Interviewer: The target is a TonB-dependent receptor from Mucilaginibacter paludis, possibly just one domain of it.

Target sequence: MYRNSNGSCTYSIVRSTSNADPVVTGKIYEYGTTVALKTTGAIRVDGKVMGKTDAEGKFSFALQPGTYRFEAVGIPYQTFETQKIKVESSDSIKLNIYVKLYKNPLQ

Starting nanobody: QVQLQESGGGLVQAGGSLRLSCAASGTVSSIDFMGWYRQAPGKERELVAGIASSGYTYYADSVKSRFTISRDNAKNTVYLQMNSLKPEDTAVYYCAAFVFEDYFRRYWGQGTQVTVSS

Every structure and binding outcome here comes from computation, with nothing measured.

Numbering residues sequentially along each chain, what does F100->I in the nanobody's CDR3 do?

Designer: The modelled interface improves, making this the current lead. Phenylalanine rests against the target's T40, A42, K52 and V73. Isoleucine gives up V73 but adds G41, V49 and a backbone hydrogen bond with K52. The smaller, branched side chain may let the loop settle closer to the target's strands.

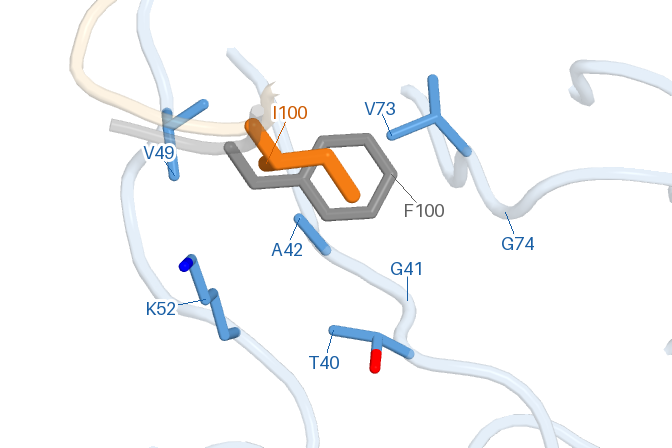
F100->I is shown with the old side chain in gray, the new one in orange and target residues, including T40, V49 and K52, in blue. The close-ups each come from a single predicted structure, whose polar contacts are dashed; some don't hold up in repeat predictions, and the text doesn't count them.

Interviewer: What about Y56->L, in CDR2?

Designer: Predicted binding is sharply reduced, so tyrosine stays. Its ring lies against the target's K38 and T39, whereas leucine reaches only K38. The binder's Y58 also loses contact with target L101. A flat ring probably covers this loop better than a branched chain.

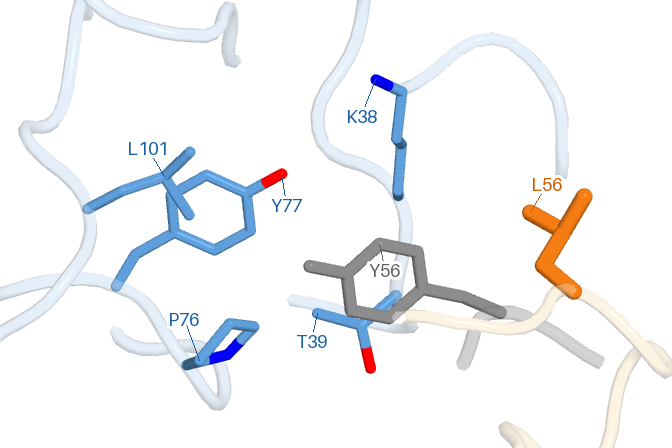
Y56->L is shown near target K38, T39 and P76.

Interviewer: And Y56->I?

Designer: The modelled interface deteriorates badly. Tyrosine's packing against target K38 and T39 gives way to a complex that cannot be placed reliably. Hydrophobicity alone seems insufficient here.

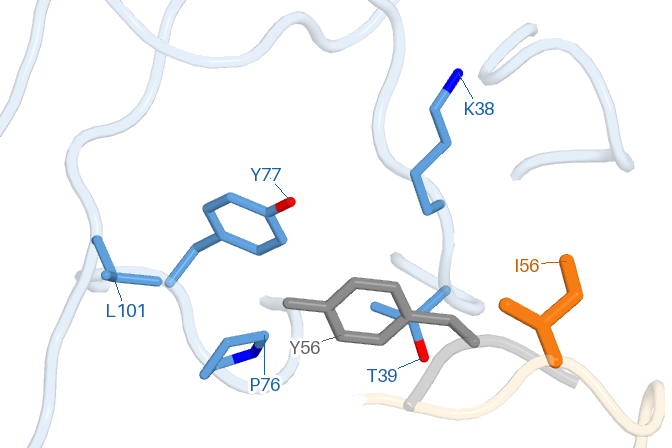
Y56->I appears beside target K38, T39 and P76.

Interviewer: How does F98->D in CDR3 fare?

Designer: Predicted binding is improved, and the mutation joins I100 in the current lead. Both phenylalanine and aspartate sit against the target's I75, so the contacts don't explain the gain. A charged side chain is hardly an obvious partner for isoleucine.

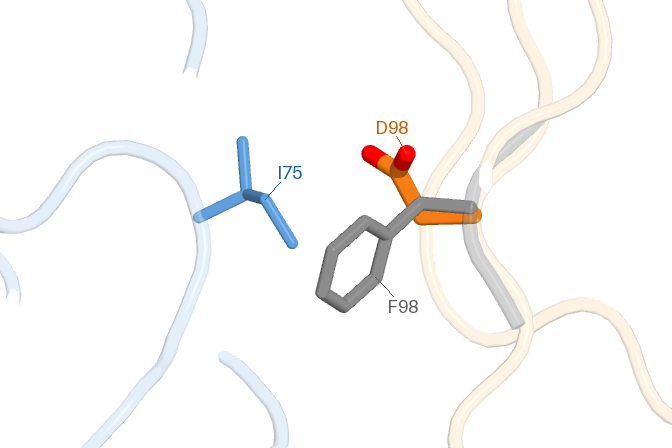
F98->D is drawn with target I75.

Interviewer: What happens with Y56->S in CDR2?

Designer: It greatly reduces predicted binding. Serine only grazes target K38 and loses T39. It keeps a hydroxyl but presumably lacks the reach and surface of tyrosine's ring.

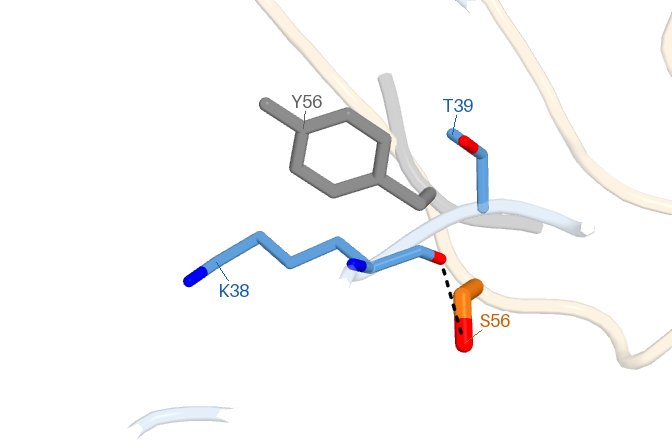
Y56->S is shown alongside target K38 and T39.

Interviewer: And S53->G, in the same loop?

Designer: Predicted binding is essentially unchanged, and the current lead keeps serine. That serine only brushes target T40, and glycine makes no lasting contact. Elsewhere the binder's F33 picks up target P76, and I100 touches target G41, with no net benefit.

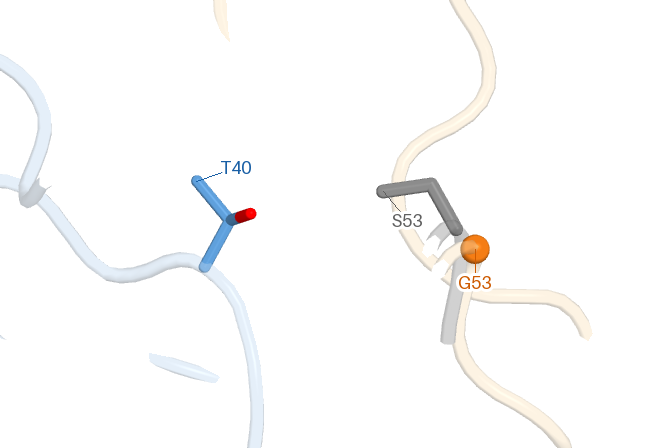
S53->G is pictured next to target T40.

Interviewer: What comes of Y103->S in CDR3?

Designer: The modelled interface deteriorates, so the mutation is dropped. Tyrosine lies over the target's G47 and K48, while serine just skims G47 and V49. Glycine leaves backbone exposed and lysine has a long hydrocarbon stem, both plausible resting places for a ring.

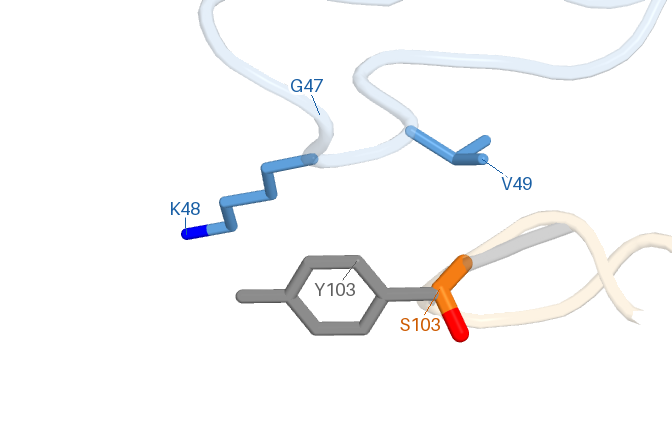
Y103->S is shown with target G47, K48 and V49.

Interviewer: How about F33->N, in CDR1?

Designer: Predicted binding is heavily reduced. Phenylalanine nestles against target T39 and I75, and with asparagine no dependable binding arrangement emerges. A small polar amide is probably a poor substitute against those methyl-bearing side chains.

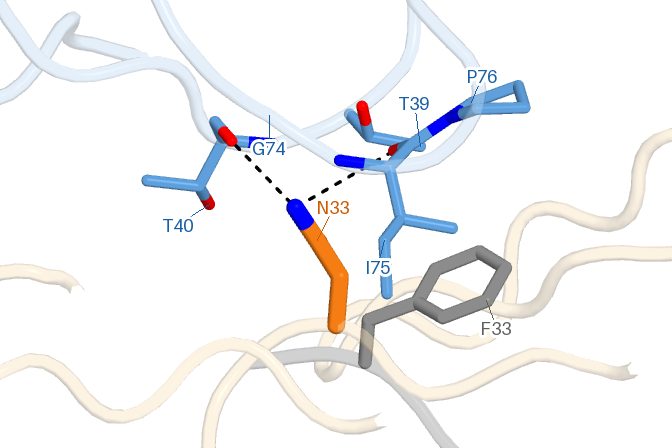
F33->N appears near target T39, I75 and P76.

Interviewer: What does I100->V do in CDR3?

Designer: It reduces predicted binding, so isoleucine remains. Valine preserves the packing against target V49 and K52 and the backbone hydrogen bond with K52, but it no longer reaches T40. Being one carbon shorter, it may leave the site underfilled.

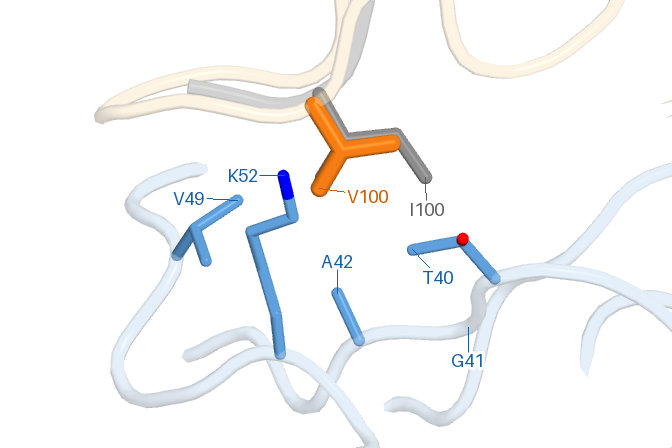
I100->V is drawn among target T40, V49 and K52.

Interviewer: And Y56->R in CDR2?

Designer: The modelled interface deteriorates severely. Where tyrosine covers target K38 and T39, arginine yields no trustworthy placement of the nanobody. Losing the ring may be enough, though a positive charge near K38 could add to the trouble.

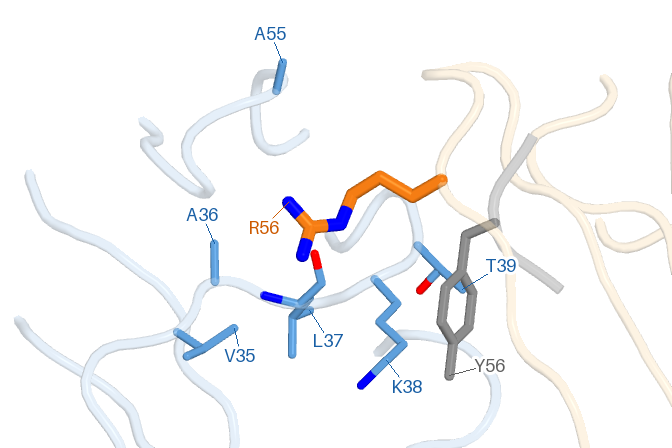
Y56->R is shown by target L37, K38 and T39.

Interviewer: What does Y56->L do now that the current lead carries D98?

Designer: Again, predicted binding is greatly reduced. Earlier, leucine still touched target K38, but this time the complex has no reliable arrangement. D98 does not compensate for losing tyrosine's fit against K38 and T39.

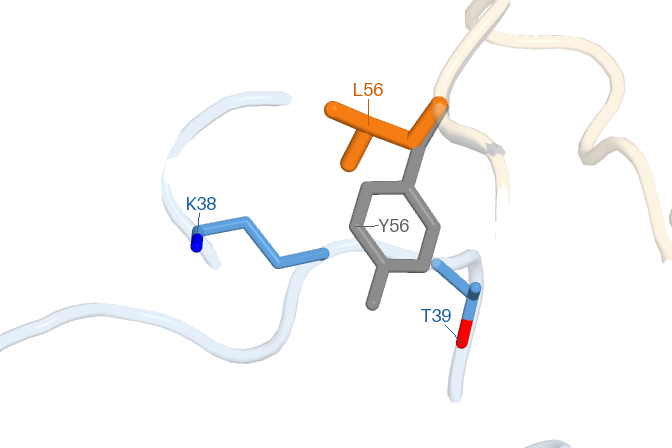
Y56->L is overlaid on the earlier design's pose, beside target K38 and T39.

Interviewer: What about I100->F, restoring the starting residue in CDR3?

Designer: Predicted binding is about the same, and isoleucine is retained. Phenylalanine trades target T40, V49 and the backbone hydrogen bond for A42, V73 and I75, while still touching K52. The binder's S53 and S54 gain hydrogen bonds to target T40, but its F33 loses T39 and its F104 loses I75. These exchanges may cancel out, and isoleucine's earlier advantage appears to depend on the surrounding sequence.

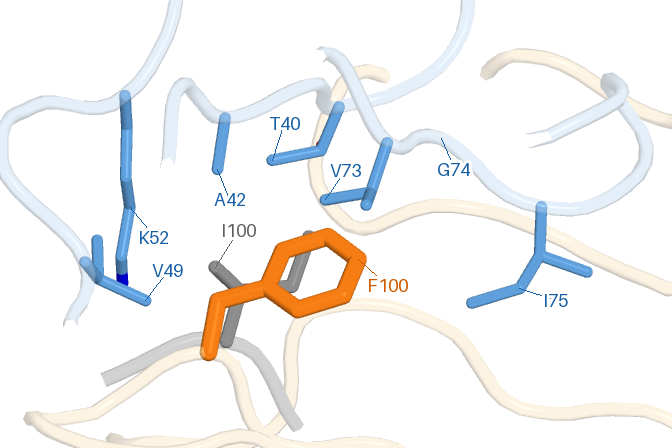
I100->F is pictured with target A42, K52, V73 and I75.

Interviewer: How does F104->Y fare, further along CDR3?

Designer: The modelled interface improves, and this becomes the current lead, with D98 and I100. Phenylalanine contacts the target's I75 and L106. Tyrosine instead rests on V73 and hydrogen bonds to the backbone of I75. The binder's framework residue L47 also gains target I75 and Y102. The added hydroxyl plausibly anchors the ring by pairing with an exposed backbone group.

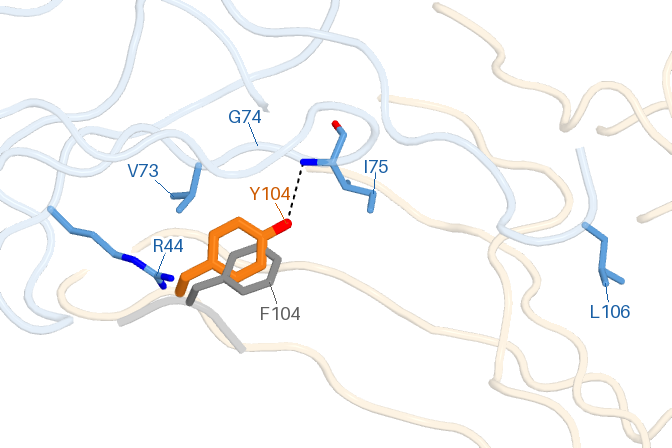
F104->Y is shown near target V73, I75 and L106.

Interviewer: And I100->H in that loop?

Designer: Predicted binding is sharply reduced. Histidine touches target A42 and K52, losing isoleucine's contacts with T40, G41 and V49 and its backbone hydrogen bond. The nanobody shifts, and its L47, D98 and Y104 lose their interactions with target I75. Since phenylalanine is tolerated earlier, polarity seems a likelier problem than ring shape.

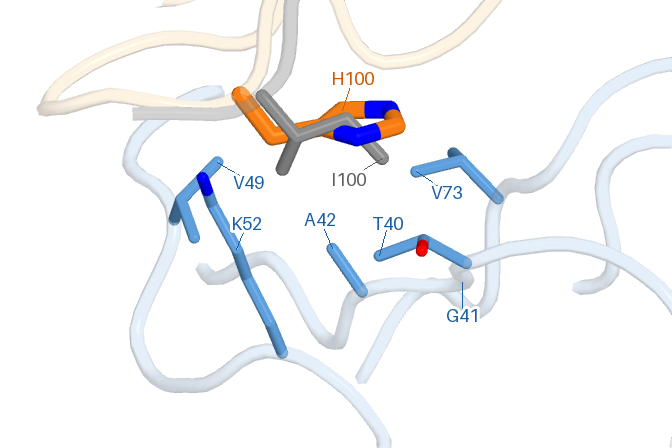
I100->H appears among target A42, V49 and K52.

Interviewer: What happens with D32->G in CDR1?

Designer: The modelled interface deteriorates markedly. Aspartate sits against target T40 and forms a salt bridge with K52, whereas glycine holds on to neither. The binder's L47 and D98 also lose target I75, although its R106 moves against that residue. The charge pair probably helps position the whole nanobody, though glycine's flexibility could matter too.

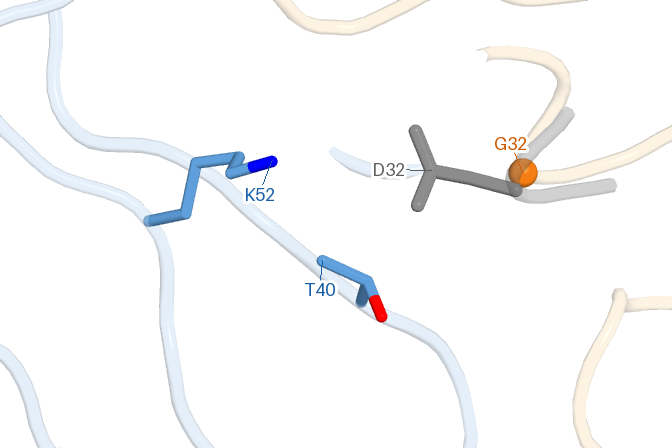
D32->G is drawn with target T40 and K52.

Interviewer: And S53->T in CDR2?

Designer: There is no real change in predicted binding, so serine stays. Its faint contact with target T40 disappears with threonine. As with glycine, this suggests the side chain contributes little.

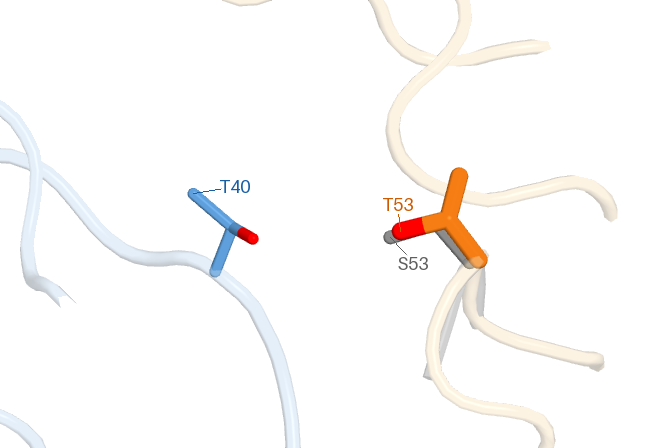
S53->T is shown beside target T40.

Interviewer: What about its neighbour, A52->L?

Designer: That mutation greatly reduces predicted binding. Alanine's methyl group fits against target T39, and with leucine the complex has no convincing arrangement. There is probably too little room for the larger side chain.

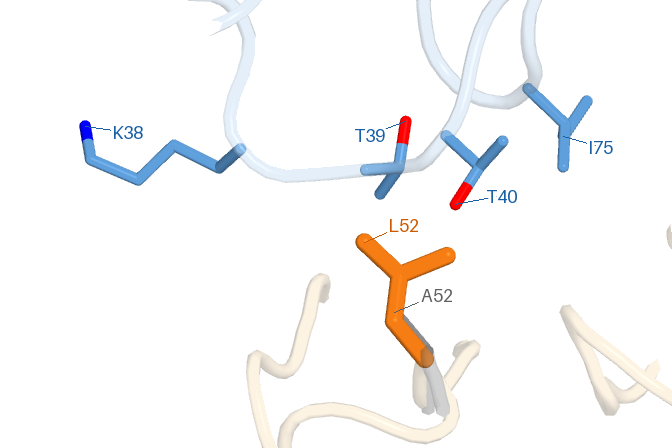
A52->L is overlaid on the earlier design's pose, near target K38, T39, T40 and I75.

Interviewer: How does Y58->S in CDR2 turn out?

Designer: The modelled interface deteriorates steeply. Tyrosine leans on target P76 and hydrogen bonds to the backbone of target Y102, while the serine variant cannot be positioned with confidence. Aromatic rings pack well against proline, and serine is likely too short for either role.

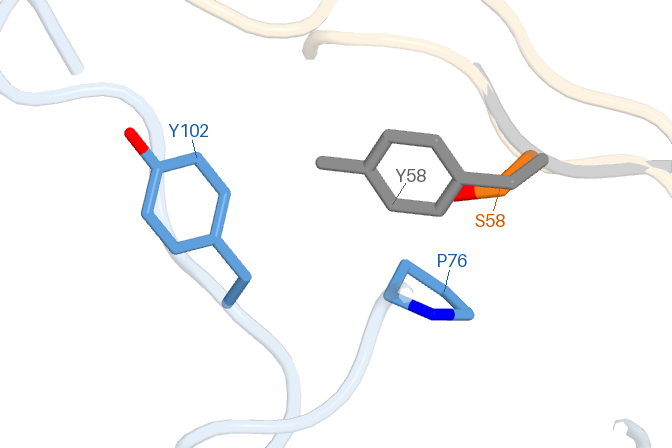
Y58->S is overlaid on the earlier design's pose, with target P76 and Y102.

Interviewer: And S54->F, also in CDR2?

Designer: Predicted binding is strongly reduced, and the mutation is discarded. Serine hardly meets target K38, while phenylalanine spreads over the target's T39, T40, D54 and A55. However, the binder's F33 loses target T39, and its L47 loses target I75 and Y102. Despite some new contacts elsewhere, the ring seems to disturb packing that matters more.

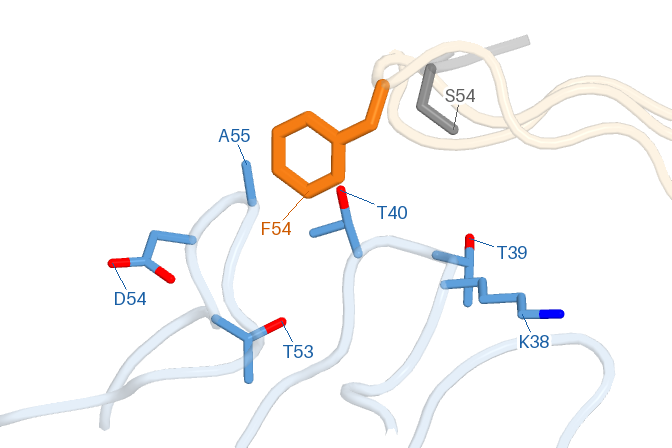
S54->F is pictured near target T39, T40, D54 and A55.

Interviewer: Which design is best overall?

Designer: The one carrying F98->D, F100->I and F104->Y. Its predicted binding is greatly improved over the start, and its interface is modelled with confidence.

Final sequence: QVQLQESGGGLVQAGGSLRLSCAASGTVSSIDFMGWYRQAPGKERELVAGIASSGYTYYADSVKSRFTISRDNAKNTVYLQMNSLKPEDTAVYYCAADVIEDYYRRYWGQGTQVTVSS

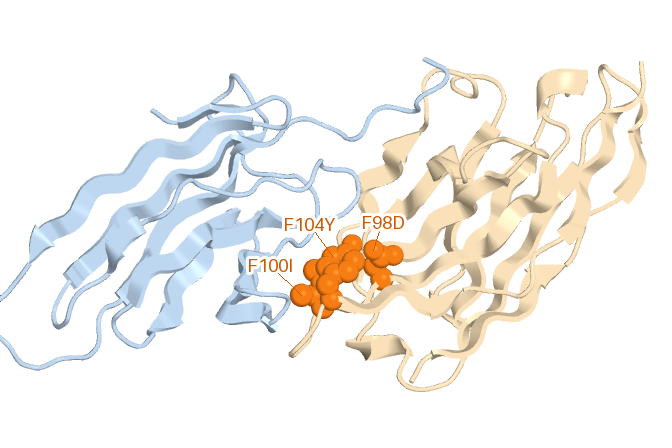
The whole final complex shows the target in pale blue, the binder in pale orange and the side chains that differ from the start as orange spheres.

Interviewer: What does this target want from a binder?

Designer: The predictions favor aromatic cover for its loops: the binder's F33 against T39 and I75, Y56 against K38, T39 and P76, Y58 against P76, and Y103 over G47 and K48. They also favor well-placed polar partners, with binder D32 pairing with target K52, and binder Y58 and Y104 bonding to the backbone of target Y102 and I75, respectively.

Binder position 100 suits a sizeable nonpolar side chain, with isoleucine retained and phenylalanine comparable in one setting. Aspartate is preferred to phenylalanine at 98, for unclear reasons, and 53 tolerates the small residues tried. The binder's L47 packing and its D102 backbone bond with target V49 belong to the interface too, but neither position is varied.

The predictions argue against replacing the rings at binder positions 33, 56, 58 and 103, removing the acid at 32, putting valine or histidine at 100, or adding bulk at 52 and 54, even where that bulk makes new contacts.